# Side-chain replacements in a minibinder against falcon T-cell activation Rho GTPase-activating protein-like

Target sequence: MVMAYPTDSPLAVSATGWVKVMPNRAGAPVWRSSSPDCQGTPEGRTGARVTHLTSIKLLERELSRHHAFGQPLAALCGEDNTLPRPIQELLAVLRQQGPATEGIFRRAAGGTELRQLREALDRGKDIDVGSQPALLLAVILKDFLRSIPTKLLVVDLYEDWMAAMERASKQAKVEELKAVADKLPAANLLLLKRLMALLQHIGHNAATSRMSCSNLAICVGPNL

Starting binder sequence: MYSEKIKRILIFTIILSLFSGDDEEAEELIKFIEKAVKEFGPDDDDKLIEKLLEYSDEKNKKK

Predicted complex (target, then binder):
């Protein structure tokens, strides 16, 4: 099945990944590339078989529904306020393999393999994330974070974040930082907490990762 | 004035440090960032980031 654009579920969940889909409103006959070559509908007068036209429309709908990069996190989260499954799996693999991966989040990984994996994840393809190199997954995570509209820490809140950092006492800093975090969309706060836990775990294993918490903040922070 | 990338690094450095217990290391890094920005200005982010990593690497070796 070729995926060019939209359709099946307005909230594509498990098997298709994590793309919220806008329904195709085309007035043309719609549907099902599959089996049915569309039983006997009288669509032939428009030059193309209804089945062929329906297949093209379905492909167009599928492609437009499967885009994970560049979406607000809330649009990707399920109704239960959980992170998208591919992101959860990516974080889990990085937690498992990152502590022993030298230069994780710092070293480059790329080329054709990065582009192909990113495109597959963006379109919601069923990918075995656990079989992918951790260095590649770390670059993917940074790319995903960078793609979030208004960023994870929300650009309009940056002045609030900076003001909180300027408090004189540690207690005042903590209180102000928590107050700013409470202004984040719930999905952003959830991912931020997961990201912090991941990076702290890797940083506590700097002997093998060669990445301290400071190194991780410098390498990951620009994306937030 | 900090560029957007440097603001993000500053903010995330303090957020990450407050939950890891590495407050002194984070404060030293933040002071170094403030100094380095004055030297390079806001239009040299990539060069600045390289310097931040060099600084952090040196501090980690002396531990």
């Amino acid at each position: 099945m070729v995926m060019a654009y939209p359709t099946d579920s307005p909230l594509a969940v498990s098997a298709t990944g994590w793309v919220k889909v806008m329904p195709n409103r085309a007035g043309a006959p719609v549907w099902r590339s599959s089996s049915p070559d569309c039983q006997g509908t009288p669509e032939g007068r428009t030059g193309a078989r209804v089945t062929h036209l329906t297949s093209i429309k379905l492909l167009e709908r599928e492609l437009s529904r499967h885009h994970a990069f560049g979406q607000p996190l809330a649009a990707l989260c399920g109704e239960d306020n959980t992170l998208p499954r591919p992101i959860q799996e990516l974080l889990a693999v990085l937690r498992q393999q990152g502590p022993a991966t030298e230069g994780i989040f710092r070293r480059a990984a790329g080329g054709t393999e990065l582009r192909q994996l990113r495109e597959a994840l963006d379109r919601g393809k069923d990918i075995d994330v656990g079989s992918q190199p951790a260095l590649l997954l770390a670059v993917i995570l940074k790319d995903f974070l960078r793609s979030i509209p208004t960023k994870l820490l929300v650009v309009d809140l940056y002045e609030d974040w900076m003001a909180a950092m300027e408090r004189a006492s540690k207690q005042a800093k903590v209180e102000e930082l928590k107050a700013v975090a409470d202004k984040l969309p719930a999905a952003n706060l959830l991912l931020l907490k997961r990201l912090m836990a991941l990076l702290q775990h890797i940083g506590h294993n700097a002997a093998t990762s060669r990445m301290s918490c400071s190194n991780l903040a410098i390498c990951v922070g620009p994306n937030l | 004035m900090y560029s957007e990338k440097i603001k993000r690094i500053l903010i995330f450095t303090i957020i990450l440090s407050l939950f890891s217990g590495d407050d002194e290391e984070a404060e030293e890094l933040i002071k170094f960032i403030e100094k380095a920005v004055k030297e390079f200005g806001p239009d040299d982010d990539d060069k600045l980031i390289e310097k931040l990593l060099e600084y952090s690497d040196e501090k980690n070796k002396k531990k």

The target is the T-cell activation Rho GTPase-activating protein-like protein of Falco peregrinus, possibly a single domain of it. The binder has 63 residues and three helices. Helix 1 lies along a largely hydrophobic, helical target surface that includes Y158, W161, M162, M196 and L199. Helices 2 and 3 meet the target around S212, S214, N215 and I218.

Structures and outcomes alike are computed rather than measured, with each effect coming from a comparison of predicted interfaces. Every variant is made from, and judged against, the working design, meaning the best one so far.

## I15->R/L16->M

In helix 1, binder I15 rests against target W161 and M196, while its neighbor L16 touches target M196, L199, Q200 and C213. The variant comes out far behind in the prediction and is dropped.

Both new side chains keep those partners, and the M16 backbone adds a hydrogen bond to target Q200. Burying arginine's charge among hydrophobic residues is a likely cost, although the two replacements are not tested separately.

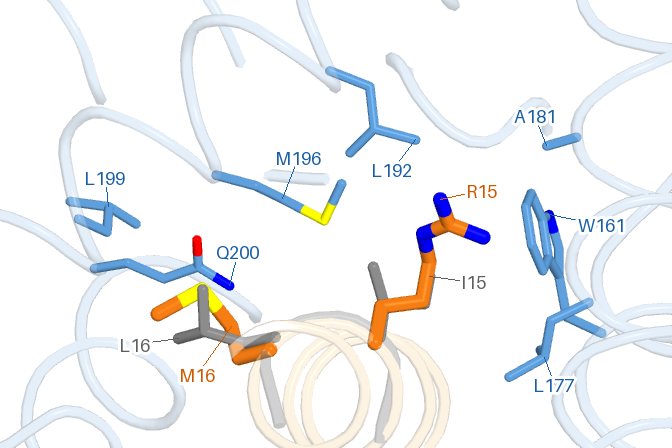
I15->R/L16->M near target W161, M196, L199 and Q200, with old side chains in gray, new ones in orange and target residues in blue. Throughout, dashed lines are the polar contacts of just the one model drawn; the text follows the consensus of the predictions, so the two can differ.

## L18->Q

Binder L18, late in helix 1, contacts target K170, V174 and L177. The replacement is predicted to be beneficial and enters the working design.

Q18 keeps only the L177 contact. Nearby, binder F19 gains target A197 and Q200, while binder L16 loses Q200. A polar side chain may suit this border of the hydrophobic patch, or it may let the helix settle differently.

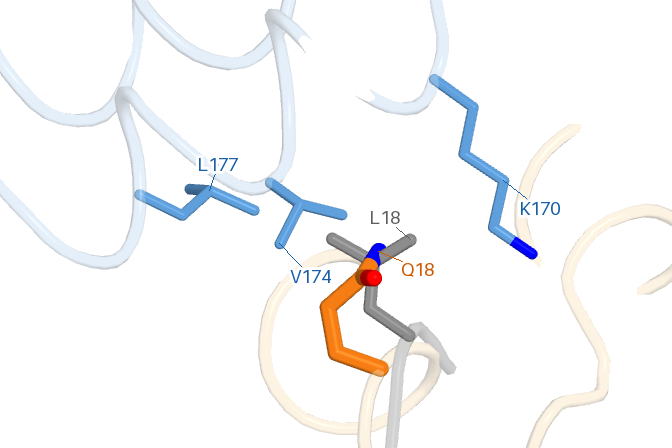
L18->Q with target K170, V174 and L177.

## E27->Q

Binder E27 in helix 2 only grazes target K173. The predicted effect is neutral, so glutamate stays. Q27 is just as loosely associated with the lysine, which suggests that the charge contributes little here.

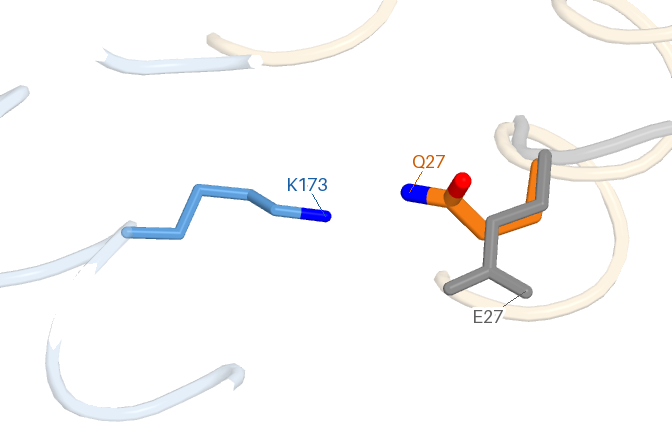
E27->Q beside target K173.

## I15->Y

In the working design, binder I15 sits among target L153, W161 and M196. Tyrosine ranks far worse and is not kept.

Y15 loses L153 and reaches target L177 and L192, while binder K5, L16 and F19 shed contacts. The large ring and its polar hydroxyl probably fit poorly in this recess and disturb how helix 1 lies.

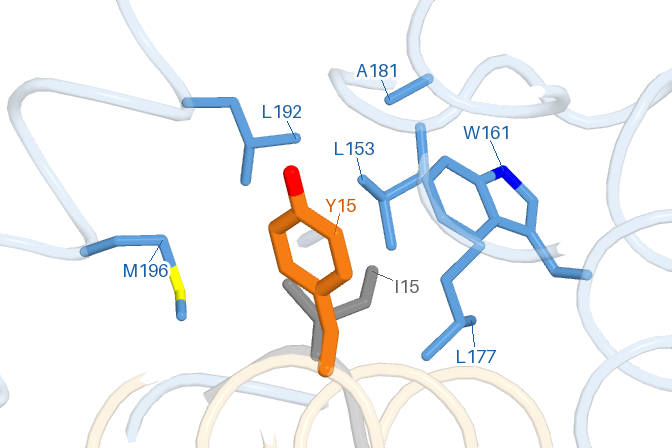
I15->Y among target L153, W161, L177, L192 and M196.

## E25->K

Binder E25 in helix 2 touches and hydrogen-bonds to target S214. Reversing its charge leaves the ranking about the same, and the working design stands.

K25 makes only marginal contact with the serine, and binder F19 loses target A197. The hydrogen bond appears dispensable, perhaps because water can satisfy the same groups.

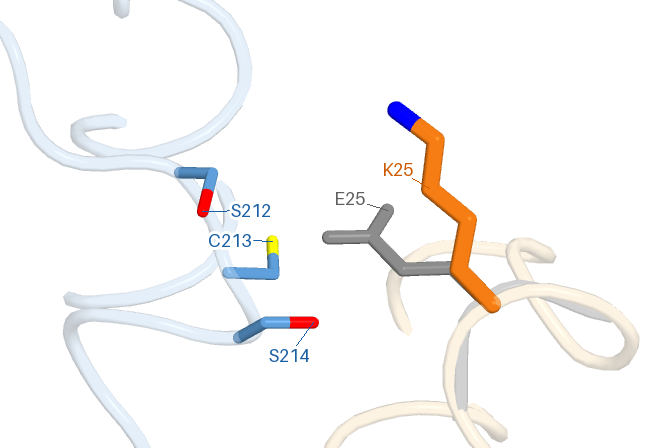
E25->K near target S212, C213 and S214.

## I11->V/N60->Q

Binder I11 in helix 1 lies against target L153, Y158, W161 and M162. In helix 3, N60 hydrogen-bonds to target S212 and N215. The pair is predicted to be neutral and is not carried forward.

V11 keeps all but L153, while Q60 loses the hydrogen bonds and merely skims the surface. Valine, branched and hydrophobic like isoleucine, plausibly preserves the packing that matters.

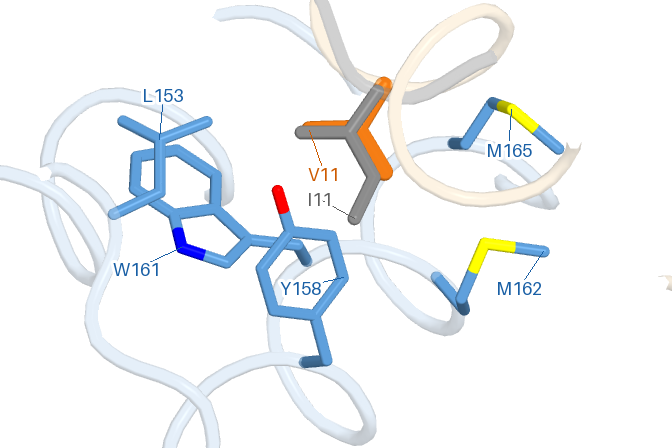
I11->V with target L153, Y158, W161 and M162.

## L52->A/N60->L

Both binder positions are in helix 3, where L52 touches target I218 and N60 hydrogen-bonds to target S212 and N215. This variant comes out ahead in the prediction and becomes the working design.

A52 still reaches I218, and L60 leans on target R210. Binder S56 gains hydrogen bonds to target S212 and the N215 backbone, and binder D57 gains one to N215. The smaller alanine may let the helix reseat, or leucine may suit the aliphatic part of the arginine. Neither replacement can be credited alone.

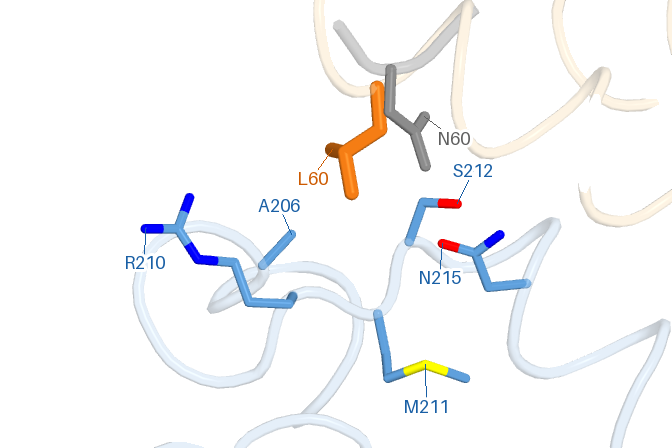
N60->L near target R210, S212 and N215.

## L16->E/E25->K

Binder L16 contacts target M196, L199 and C213, and binder E25 hydrogen-bonds to target S214. Together the replacements rank about level with the working design, which is retained.

E16 keeps only C213, and K25 hardly reaches S214. Binder F12 trades target L195 and V220 for L192 and M196. The contacts do not clearly explain why a charge is tolerated in place of this leucine.

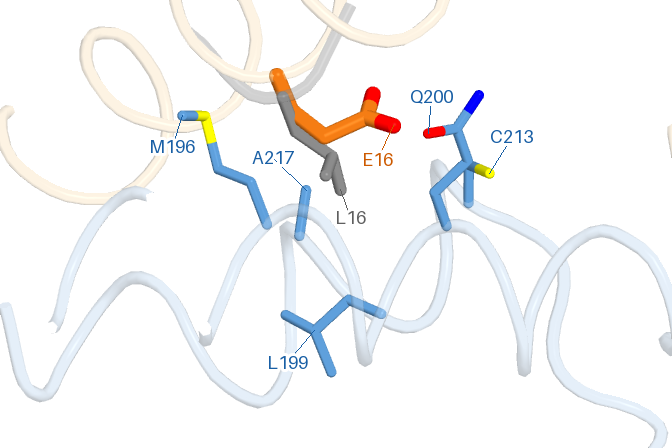
L16->E with target M196, L199, Q200 and C213.

## I15->V/S56->T

Binder I15 meets target L153, W161 and M196, while S56 in helix 3 hydrogen-bonds to target S212 and N215. The computed effect is negligible, and neither replacement is adopted.

V15 touches only W161. T56 keeps a bond to N215 and adds packing against target S214 and I218, as binder D57 loses its N215 bond. Position 15 seems to accept a smaller aliphatic residue more readily than a bulky one, although threonine could be masking a cost.

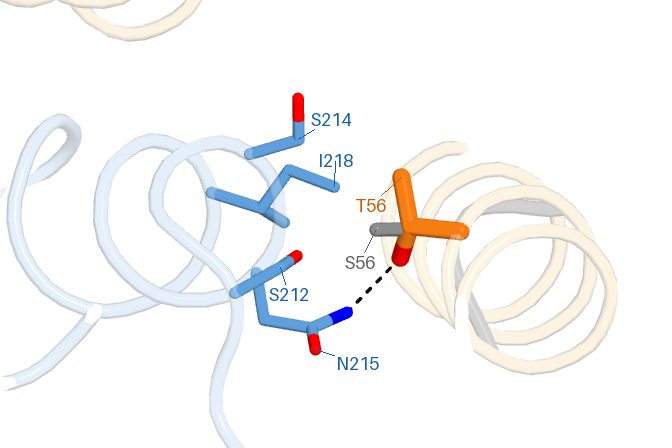
S56->T beside target S212, S214, N215 and I218.

## E4->N

Early in helix 1, binder E4 lies against target Y158. Asparagine is predicted to be neutral, so E4 remains. N4 makes the same contact, which apparently does not require a negative charge.

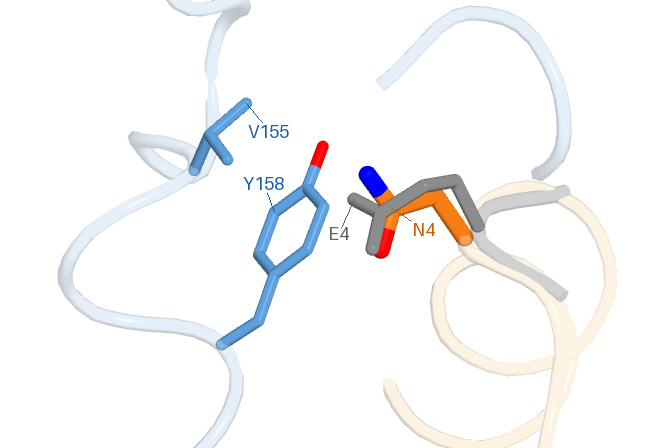
E4->N near target V155 and Y158.

## I11->P/L60->F

Binder I11 contacts target Y158, W161 and M162, and binder L60 rests on target R210. The combination is computed to be strongly unfavorable and is discarded.

P11 exchanges Y158 for target M165, and F60 adds target A206. Binder E4 also loses Y158, and the salt bridge from binder K7 to target E159 disappears. Proline lacks the backbone hydrogen-bond donor that a helix needs, so distortion of helix 1 is the likelier cause, though F60 may contribute.

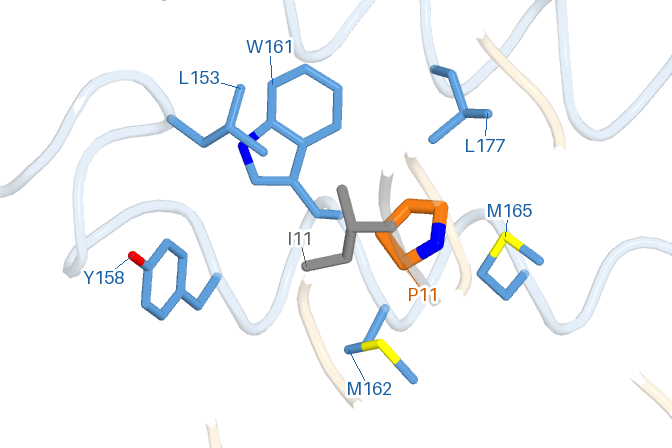
I11->P among target Y158, W161, M162 and M165.

## K5->Y/F19->H

Toward opposite ends of helix 1, binder K5 touches target P222 and binder F19 covers target M196, A197 and Q200. The variant comes out neither ahead nor behind in the prediction and is set aside.

Y5 only brushes P222. H19 loses A197 but retains M196 and hydrogen-bonds to Q200, so a more polar ring seems able to serve here.

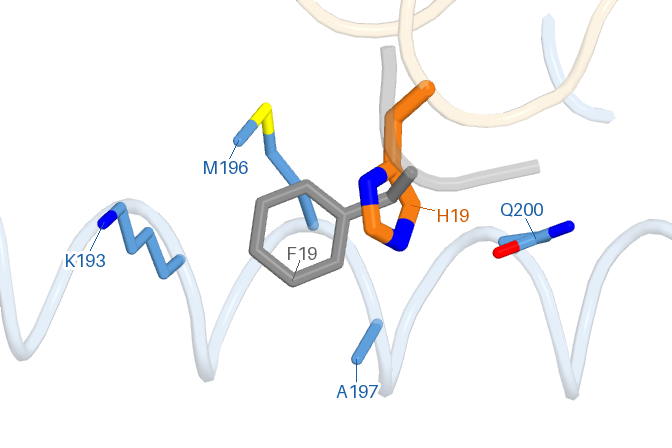
F19->H with target K193, M196, A197 and Q200.

## F19->Y/S56->T

Binder F19 lies over target M196, A197 and Q200, and binder S56 bonds to target S212 and N215. The ranking hardly moves, leaving the working design as it is.

Y19 keeps the ring's packing partners but loses the backbone hydrogen bond to Q200. T56 again exchanges some hydrogen bonding for contact with target S214 and I218, possibly an even trade.

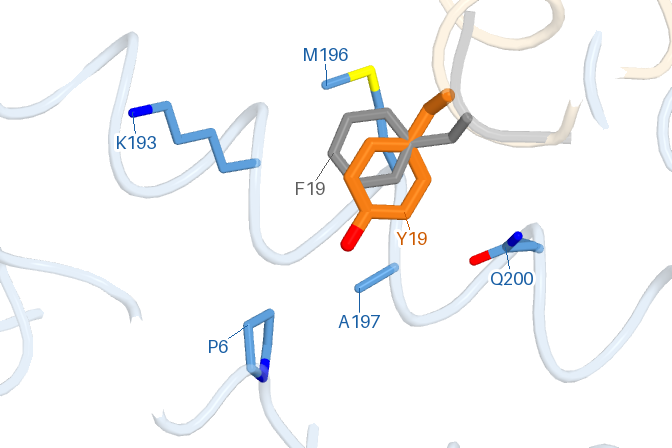
F19->Y near target K193, M196, A197 and Q200.

## K5->F

Binder K5 rests against target P222. Phenylalanine has essentially no predicted effect, and lysine is kept. Like tyrosine, F5 scarcely meets the proline, suggesting that a ring finds little to grip from this position.

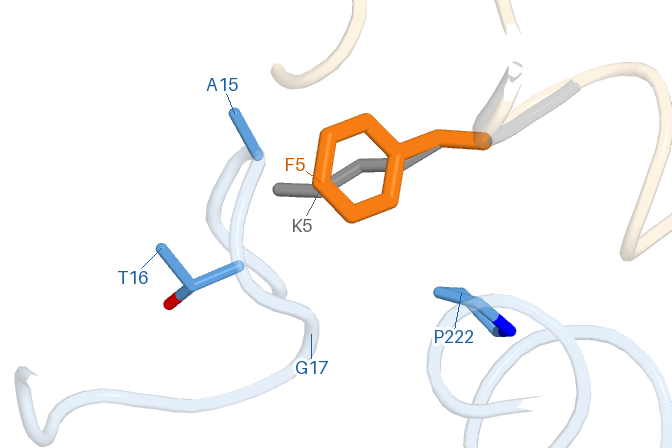
K5->F with target A15, T16, G17 and P222.

## R8->T

Binder R8 in helix 1 touches target K151, Y158, P222 and L224, and hydrogen-bonds to Y158 and the P222 backbone. Threonine ranks about the same and is not adopted.

T8 retains contact with Y158 and L224 and bonds to the backbone of target G221, while binder I11, I15 and Q18 lose some packing. Relief of the repulsion between arginine and target K151 may offset these losses.

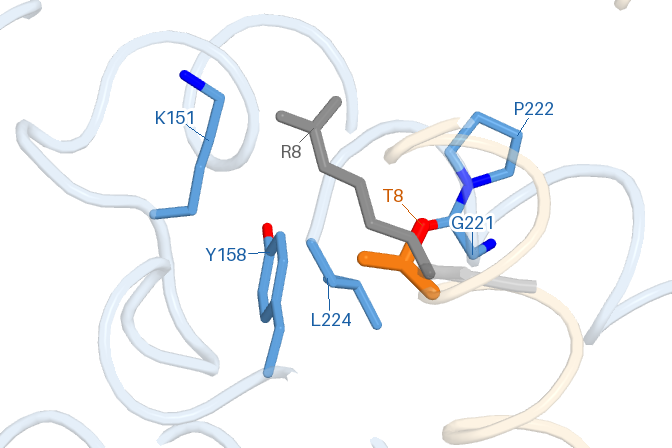
R8->T among target K151, Y158, G221, P222 and L224.

## E25->Y

Binder E25 hydrogen-bonds to both the side chain and backbone of target S214. The replacement is predicted to be neutral, so glutamate remains.

Y25 lies against target C213 and S214, and binder S56 gains a bond to S214. As with lysine, the outcome suggests that the glutamate's hydrogen bonds are not essential.

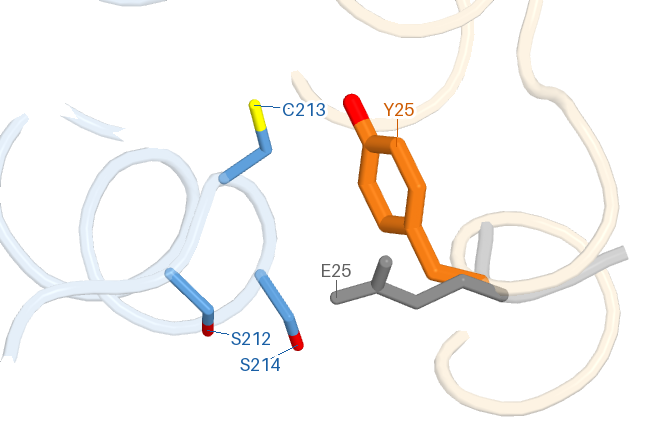
E25->Y beside target S212, C213 and S214.

## K7->E

Binder K7 in helix 1 forms a salt bridge with target E159. The charge reversal comes out roughly level in the prediction and is not carried forward.

E7 instead touches target Y158 and M162, and binder E4 loses Y158. The salt bridge may be worth little in water, or the new packing may compensate.

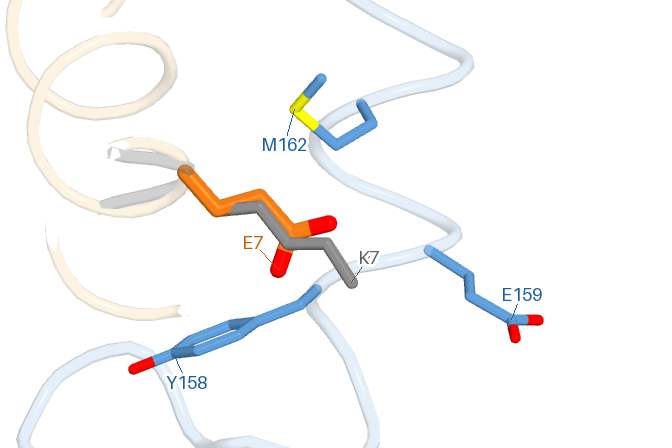
K7->E with target Y158, E159 and M162.

## The design with L18->Q/L52->A/N60->L

The best design overall carries these three replacements. It ranks far better than the starting binder, and its interface is predicted with confidence.

Final binder sequence: MYSEKIKRILIFTIILSQFSGDDEEAEELIKFIEKAVKEFGPDDDDKLIEKALEYSDEKLKKK

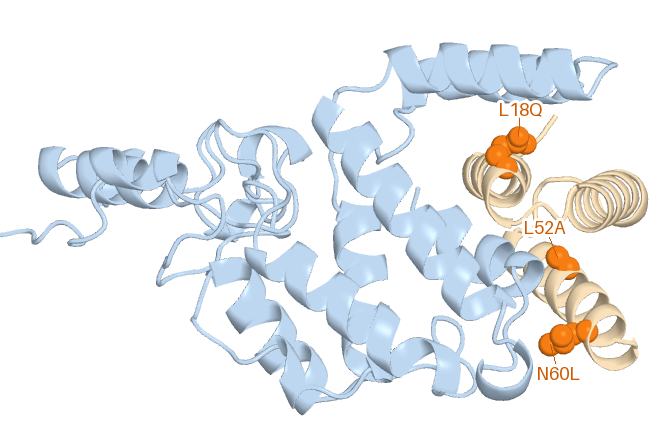
The whole final complex, with the target in pale blue, the binder in pale orange and the side chains from L18->Q/L52->A/N60->L as orange spheres.

## What this target wants from a binder

The predictions favor a hydrophobic face on helix 1. Binder I11 and I15 supply branched aliphatic side chains around target W161, and valine is tolerated at each in paired variants. Binder F12 is surrounded by target L195, L199, A217 and V220, though no variant tests it. Position 19 accepts phenylalanine, tyrosine or histidine over target M196, and glutamine is favored over leucine at position 18.

On helix 3, the predictions favor a small A52 together with a hydrophobic L60. In that arrangement, polar S56 and D57 provide the binder's hydrogen bonds around target S212 and N215, D57 pairs with target R106, and binder L53 covers target I218 and C219.

Binder positions 4, 5, 7, 8, 25 and 27 appear permissive toward the replacements tried, and position 16 tolerates glutamate alongside E25->K. The predictions argue against tyrosine at binder position 15 and, on the less direct evidence of paired replacements, against arginine there or proline at position 11.